# A nanobody loop against the strand of a heavy-metal-associated domain

An exposed β-strand poses a double chemical problem: its backbone offers hydrogen bonds only to a partner in the proper geometry, while its side chains mix greasy, polar and charged groups over a short distance. The target here, a heavy-metal-associated domain-containing protein from Segatella, presents such a site.

Target sequence: MPVNGKCNEMCKPRIEKAAKAVPGVLSATWNLKAQKLTLVYDNTKTDTKKVQKAVAASGHDSGNIKASQATYNKLPGCCKYRK

Starting nanobody: QVQLVESGGGLVQAGGSLRLSCAASGRTSSAPYRGWFRQAQGKEREFVATINLIDGSTYYTNSVKGRFTISRDDATNTVYLQMNSLKPEDTAIYYCAAPRGIVVSDDWTDDLIAYWGQGTQVTVSS

Predicted complex (target, then binder):
Amino acid sequence: MPVNGKCNEMCKPRIEKAAKAVPGVLSATWNLKAQKLTLVYDNTKTDTKKVQKAVAASGHDSGNIKASQATYNKLPGCCKYRK
Amino acid sequence: QVQLVESGGGLVQAGGSLRLSCAASGRTSSAPYRGWFRQAQGKEREFVATINLIDGSTYYTNSVKGRFTISRDDATNTVYLQMNSLKPEDTAIYYCAAPRGIVVSDDWTDDLIAYWGQGTQVTVSS
């Protein structure tokens, strides 16, 4: 699923930690080149929207679910992916 | 919690056909995908085909498109891999596979899989 980010050093761990914190997520791996999150989850506990909301709450846009401007502004400068 | 048992492997001449079966037991409703991977001697295990048991959608690796068909029988918790127009490069151990949940990925790799069968040998002679 689409997740915007800029680097493997800071964005990748932040995105993956936010996704993995959602109850029912079994694995989450973010690919910088593809700008996509590979996800395995238990559909009796969660869904992709809940994961997207958690990722956006960490500052990373996920498809049409956007981080708030305030949250995005708190990202380190090297992690600013919006143009 | 999901057990997978493959059958139907064997020796077949190039151009021939074979149908593999994978019977599932246990908590199968928690693993709504079934797939086939294969491993040729000296190579990494690779994705072949998958079926989503919720909506029936299928996906194939490019090298088998048009030759292989994955299908299911929900009454018996069994999936099949119909392999037609077999080539010597299809020679491999074929594994039935299931992830433990819903997969959202463009690229199916063996690290997404939680449950494996024991494998069945398919040998295609030229």
């Amino acid at each position: 699923m689409p997740v915007n980010g800029k680097c493997n050093e800071m964005c990748k761990p932040r995105i993956e930690k936010a996704a993995k914190a959602v109850p029912g997520v079994l694995s989450a791996t973010w690919n910088l080149k593809a700008q996509k999150l590979t996800l395995v989850y238990d559909n009796t506990k969660t869904d992709t929207k809940k994961v997207q909301k958690a990722v956006a709450a960490s500052g990373h846009d996920s498809g049409n679910i956007k981080a708030s401007q305030a949250t995005y502004n708190k990202l380190p400068g090297c992690c600013k992916y919006r143009k | 919690q999901v057990q997978l048992v493959e059958s139907g492997g064997g020796l077949v001449q190039a151009g021939g056909s074979l149908r593999l079966s994978c019977a599932a037991s246990g908590r199968t409703s928690s693993a709504p995908y079934r797939g086939w991977f294969r491993q040729a001697q000296g190579k990494e295990r690779e994705f072949v085909a998958t079926i989503n048991l919720i909506d029936g959608s299928t996906y194939y690796t490019n090298s088998v498109k048009g030759r292989f068909t994955i299908s299911r029988d929900d009454a018996t918790n069994t999936v099949y891999l119909q392999m037609n127009s077999l080539k010597p490069e299809d020679t491999a151990i074929y594994y039935c596979a299931a992830p433990r949940g819903i997969v959202v990925s463009d690229d199916w790799t063996d690290d997404l899989i939680a449950y494996w069968g024991q494998g069945t040998q398919v040998t295609v002679s030229s």

Residues are numbered sequentially along each chain, not by an antibody scheme. All structures and outcomes are computed predictions about the interface, not measurements.

The nanobody meets the target through CDR3, whose I102 and V104 form backbone hydrogen bonds with target Y41 and L39, respectively. Every substitution is in the binder, and each trial is compared with the baseline, the best design so far.

## CDR3 along the target strand

Trial 1. R100 rests against target L26, and I102 against target Y41 and N43. What do R100F and I102Q do?

Result: Computed binding goes down sharply, and no reliable complex emerges. Losing a charge at one position or a hydrophobic contact at the other could be responsible.

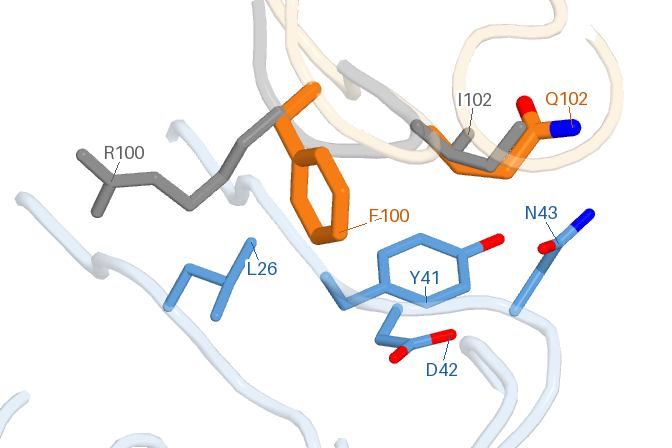
R100F and I102Q near target L26, Y41, D42 and N43, with old side chains gray, new ones orange and target residues blue. Here and below, any dashes link polar atoms that lie close in one sampled model; some don't hold up in repeat predictions, and the text doesn't count them.

Trial 2. G101 grazes target L26, V40 and Y41, while V104 touches target M1 and Y41. How do G101W and V104P fare?

Result: The variant is a far poorer predicted binder, with no dependable placement. Proline lacks a backbone NH, which may disrupt pairing with target L39, although the bulky tryptophan could also contribute.

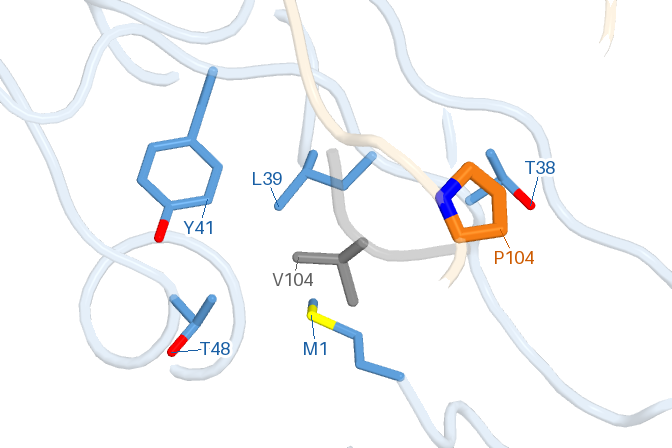
V104P, overlaid on the baseline pose, near target M1, L39 and Y41.

Trial 3. R100 contacts target L26, and D106 forms a salt bridge with target K36. What follows from R100I and D106G?

Result: The pair is predicted to impair binding severely, leaving the contacts uncertain. Glycine cannot supply the salt bridge, a plausible part of the loss.

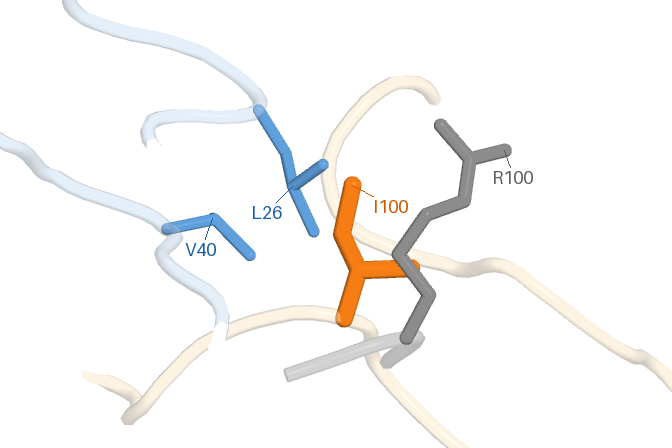
R100I, overlaid on the baseline pose, near target L26 and V40.

Trial 4. G101 brushes target L26, V40 and Y41, and I102 lies against Y41 and N43. What about G101L with I102F?

Result: This design comes out far behind in the prediction and has no clear docking. Leucine may restrict a backbone shape that glycine allows.

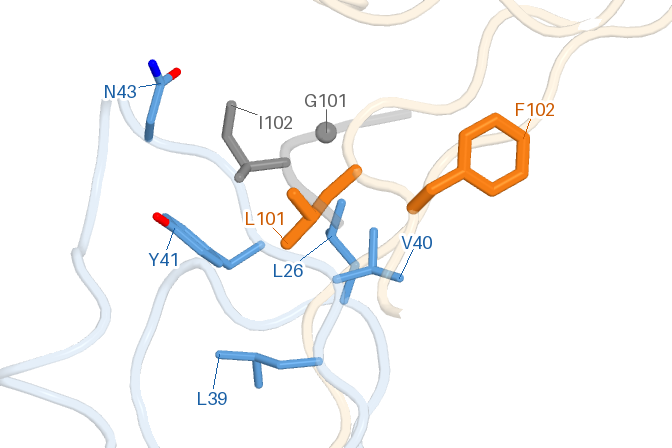
G101L and I102F, overlaid on the baseline pose, near target L26, V40, Y41 and N43.

Trial 5. I102 meets target Y41 and N43, and S105 meets target T38. How does binding respond to I102T and S105I?

Result: Predicted binding is much weaker, and the pose is unresolved. Threonine offers less hydrophobic surface, while isoleucine might crowd target T38.

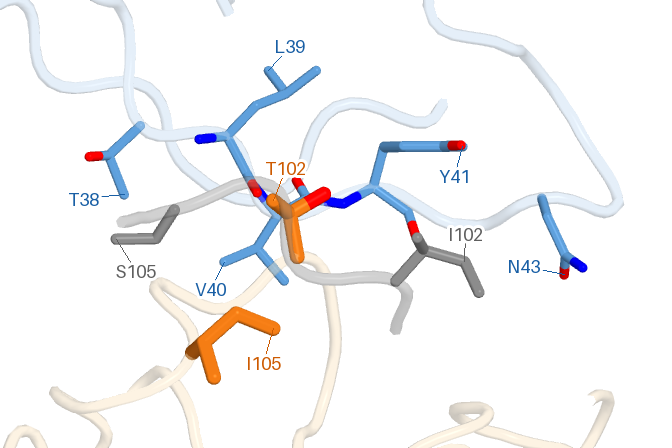
I102T and S105I, overlaid on the baseline pose, near target T38, Y41 and N43.

Trial 6. G101 skims target L26, V40 and Y41, and V104 sits against M1 and Y41. What happens with G101A and V104A?

Result: Computed binding falls steeply, without a trustworthy pose. Either an added methyl at 101 or reduced packing at 104 could explain it.

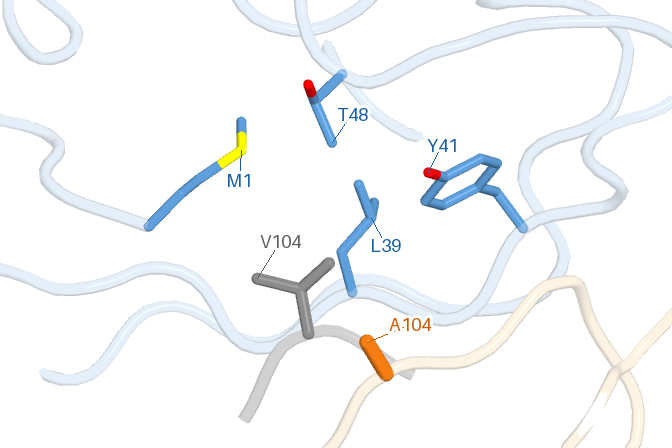
V104A, overlaid on the baseline pose, near target M1, L39, Y41 and T48.

Trial 7. I102 and V104 both touch target Y41, and reach N43 and M1, respectively. What do the aromatic substitutions I102F and V104W bring?

Result: The variant is predicted to bind more weakly. Its contacts cannot be assigned, but tryptophan may be too large for valine's place.

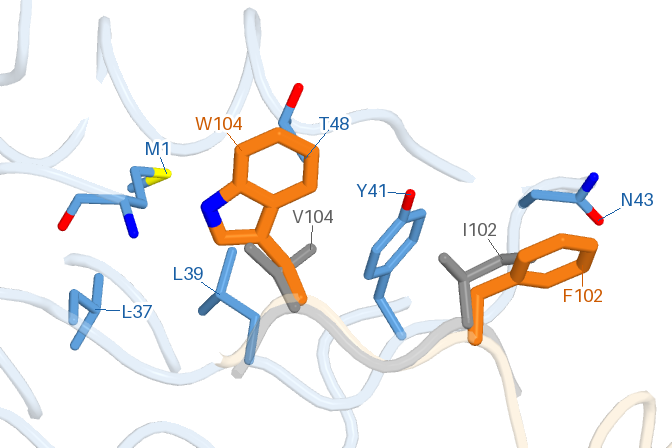
I102F and V104W near target M1, L39, Y41 and N43.

Trial 8. V104 contacts target M1 and Y41, and S105 contacts T38. How do V104I and S105N compare with the baseline?

Result: They come out far behind in the prediction, with no settled binding mode. Both add only a little bulk, suggesting that at least one position is sensitive to shape.

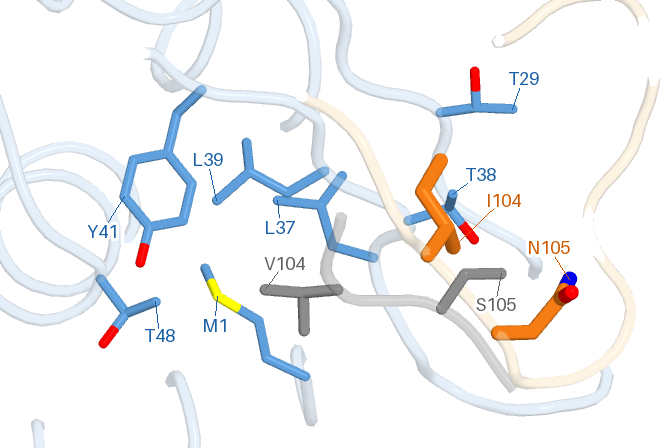
V104I and S105N, overlaid on the baseline pose, near target M1, T38, L39 and Y41.

Trial 9. R100 leans on target L26, which G101 only grazes. What is the effect of R100K and G101Q?

Result: Computed binding drops a long way, and the nanobody cannot be placed reliably. Lysine preserves the charge, so losing glycine seems the likelier cause.

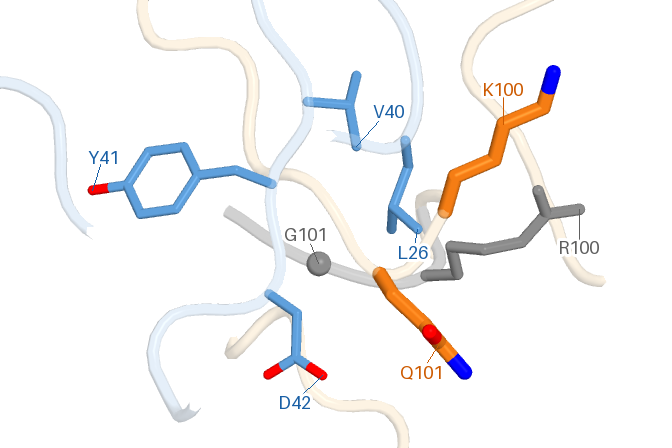
R100K and G101Q, overlaid on the baseline pose, near target L26, V40, Y41 and D42.

Trial 10. G101 lightly touches target L26, V40 and Y41, while S105 rests on T38. What comes of G101Y and S105N?

Result: This is a much poorer predicted binder, of uncertain pose. Reduced loop flexibility and a mismatch beside target T38 are both possible.

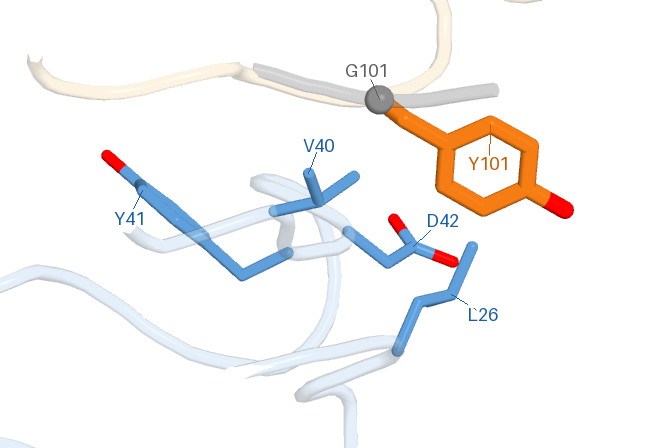
G101Y near target L26, V40, Y41 and D42.

## Around target Y41 and N43

Trial 11. A31, in CDR1, has no steady target contact, whereas I102 lies against target Y41 and N43. What do A31L and I102Y do?

Result: The design is predicted to bind more tightly, and both substitutions enter the baseline. Y102 keeps the packing and backbone bond and adds a hydrogen bond to target N43, while binder V103 loses its packing against target V40. L31 makes no lasting contact. Tyrosine looks the likelier contributor, but an indirect effect of L31 cannot be excluded.

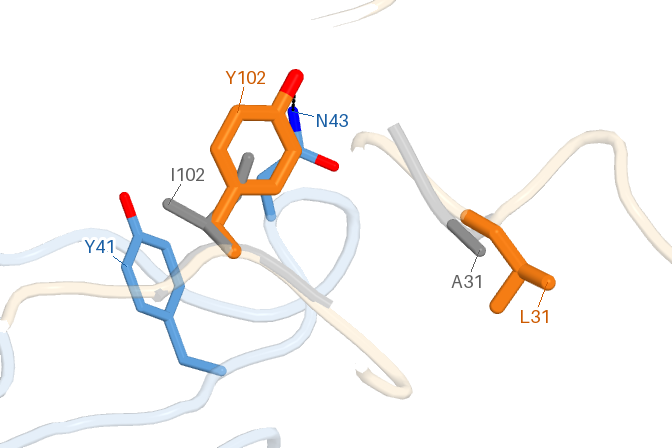
I102Y and A31L, shown with target Y41 and N43.

Trial 12. Y102 hydrogen-bonds to target N43, and V104 now rests on M1 while pairing with L39. What changes with Y102F and V104I?

Result: Computed binding is about level, so the baseline stays. F102 keeps its packing and backbone bond but loses the bond to N43. I104 retains its pairing and reaches target M1, Y41 and T48. The extra packing may offset the lost bond, or neither may matter much.

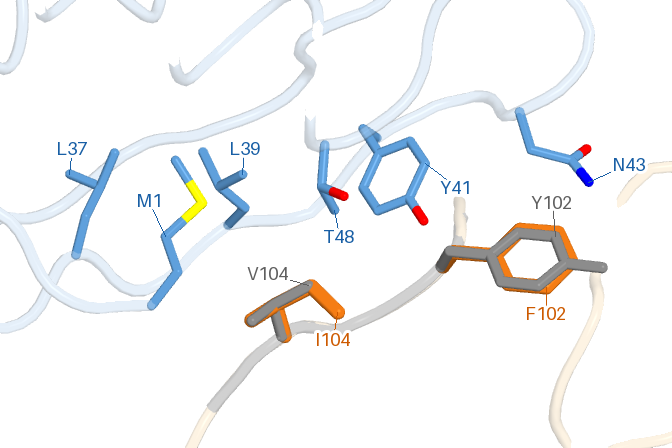
Y102F and V104I near target M1, L39, Y41, N43 and T48.

Trial 13. G101 scarcely meets target L26, V40 and Y41, while Y102 bonds with Y41 and N43. How do G101Y and Y102N fare?

Result: They are predicted to impair binding greatly. Yet Y101 packs against target L26, V40, Y41 and D42, and N102 keeps the kinds of contact tyrosine made. Binder R100 loses its contact with target L26. That loss or the missing ring at 102 may matter, though the contacts do not readily explain so large a fall.

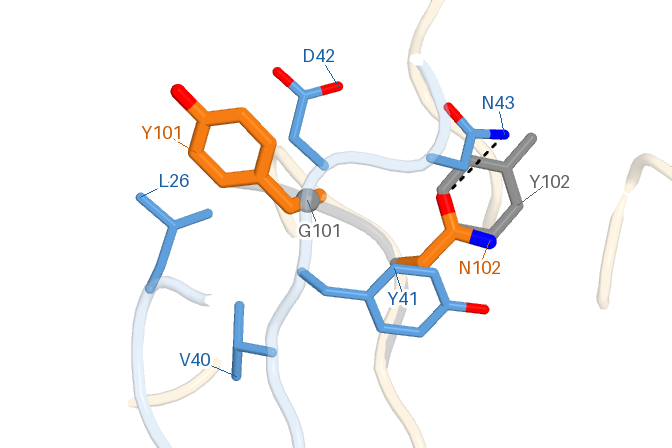
G101Y and Y102N near target L26, V40, Y41, D42 and N43.

## Around target K36 and T38

Trial 14. V104 touches target M1 and pairs with L39, and D106 bridges to target K36. What follows from V104F and D106K?

Result: Computed binding goes down heavily, and no convincing complex forms. Lysine would face a like charge on the target, and phenylalanine may crowd the paired strands.

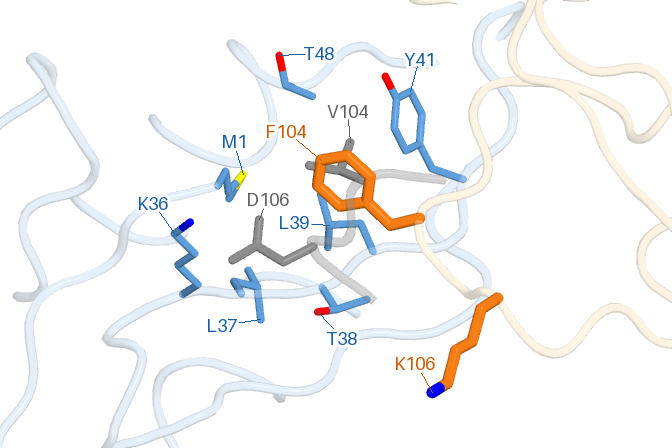
V104F and D106K near target M1, K36, L39 and Y41.

Trial 15. Y102 lies against target Y41 and N43, and D106 against K36. What about Y102R with D106N?

Result: The variant is predicted to bind far more weakly, with its orientation in doubt. Asparagine resembles aspartate in size but cannot form a salt bridge, which points to charge, although losing the aromatic ring could matter too.

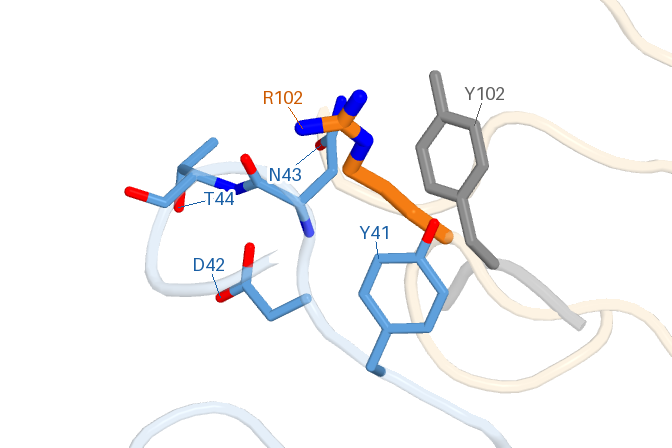
Y102R, overlaid on the baseline pose, near target Y41, D42, N43 and T44.

Trial 16. S105 sits against target T38, and L112 now only brushes T38 and V40. What do S105V and L112E do?

Result: The design lands far behind in the prediction and lacks a reliable pose. Branching at 105 may fit poorly, or a charge may be costly beside hydrophobic target V40.

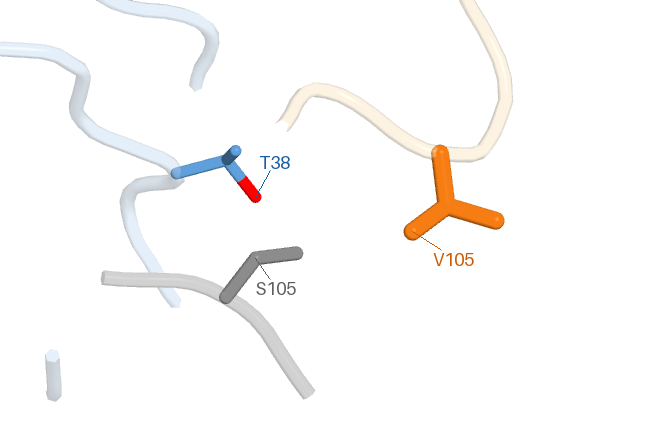
S105V, overlaid on the baseline pose, beside target T38.

Trial 17. V104 contacts target M1 and L39, while L112 skims T38 and V40. How does binding respond to V104I and L112N?

Result: Computed binding plunges, and the contacts are unresolved. V104I is tolerated alongside Y102F in trial 12, so suspicion falls on L112N. Leucine may support the loop's shape despite its light contact with the target.

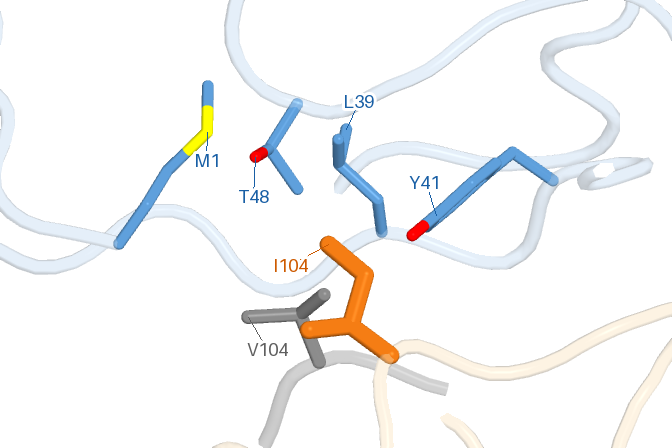
V104I near target M1, L39, Y41 and T48.

## CDR1 and the contact with target L26

Trial 18. Y33, in CDR1, makes no steady target contact, and R100 rests on target L26. What is the effect of Y33F and R100K?

Result: Computed binding goes up, and both substitutions join the baseline. K100 still contacts target L26, and F33 has no consistent target partner. Binder V103 regains its packing against target V40, while Y102 loses its hydrogen bond to target N43. A small resettling of the loop could explain the gain, but neither substitution can be credited alone.

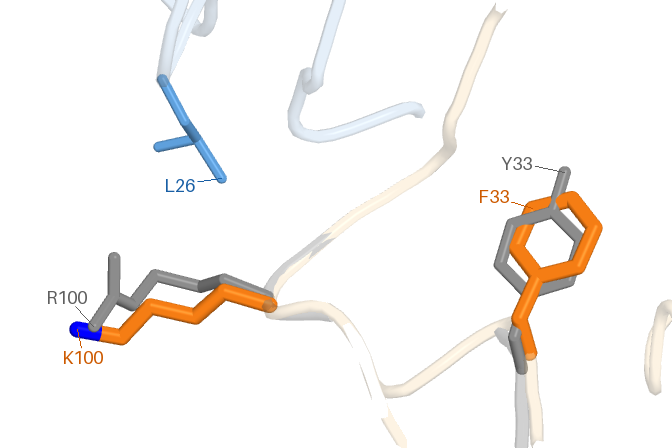
R100K and Y33F, shown with target L26.

## The whole interface

The best design comes from trial 18 and carries A31L, Y33F, R100K and I102Y. It is a far better predicted binder than the start, with a moderately confident modelled interface.

Final sequence: QVQLVESGGGLVQAGGSLRLSCAASGRTSSLPFRGWFRQAQGKEREFVATINLIDGSTYYTNSVKGRFTISRDDATNTVYLQMNSLKPEDTAIYYCAAPKGYVVSDDWTDDLIAYWGQGTQVTVSS

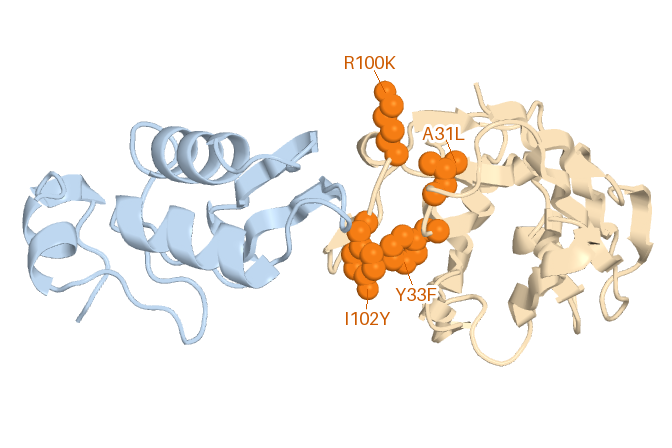
The final complex, with the target pale blue, the binder pale orange and side chains that differ from the start as orange spheres.

The predictions favor a CDR3 whose backbone at 102 and 104 pairs with target Y41 and L39. Tyrosine suits 102, even without its hydrogen bond to target N43, and valine suits 104; phenylalanine and isoleucine together do about as well. Around this core, they favor a long, positively charged side chain at 100 against target L26, glycine at 101, and valine at 103 against target V40. S105 and L112 meet target T38, the serine also through a hydrogen bond, and acidic D106 pairs with target K36.

They disfavor replacing G101, S105 or D106, putting proline, alanine or an aromatic residue at 104, and making 112 polar. Because every substitution is tested with a partner, these preferences for single positions remain inferences.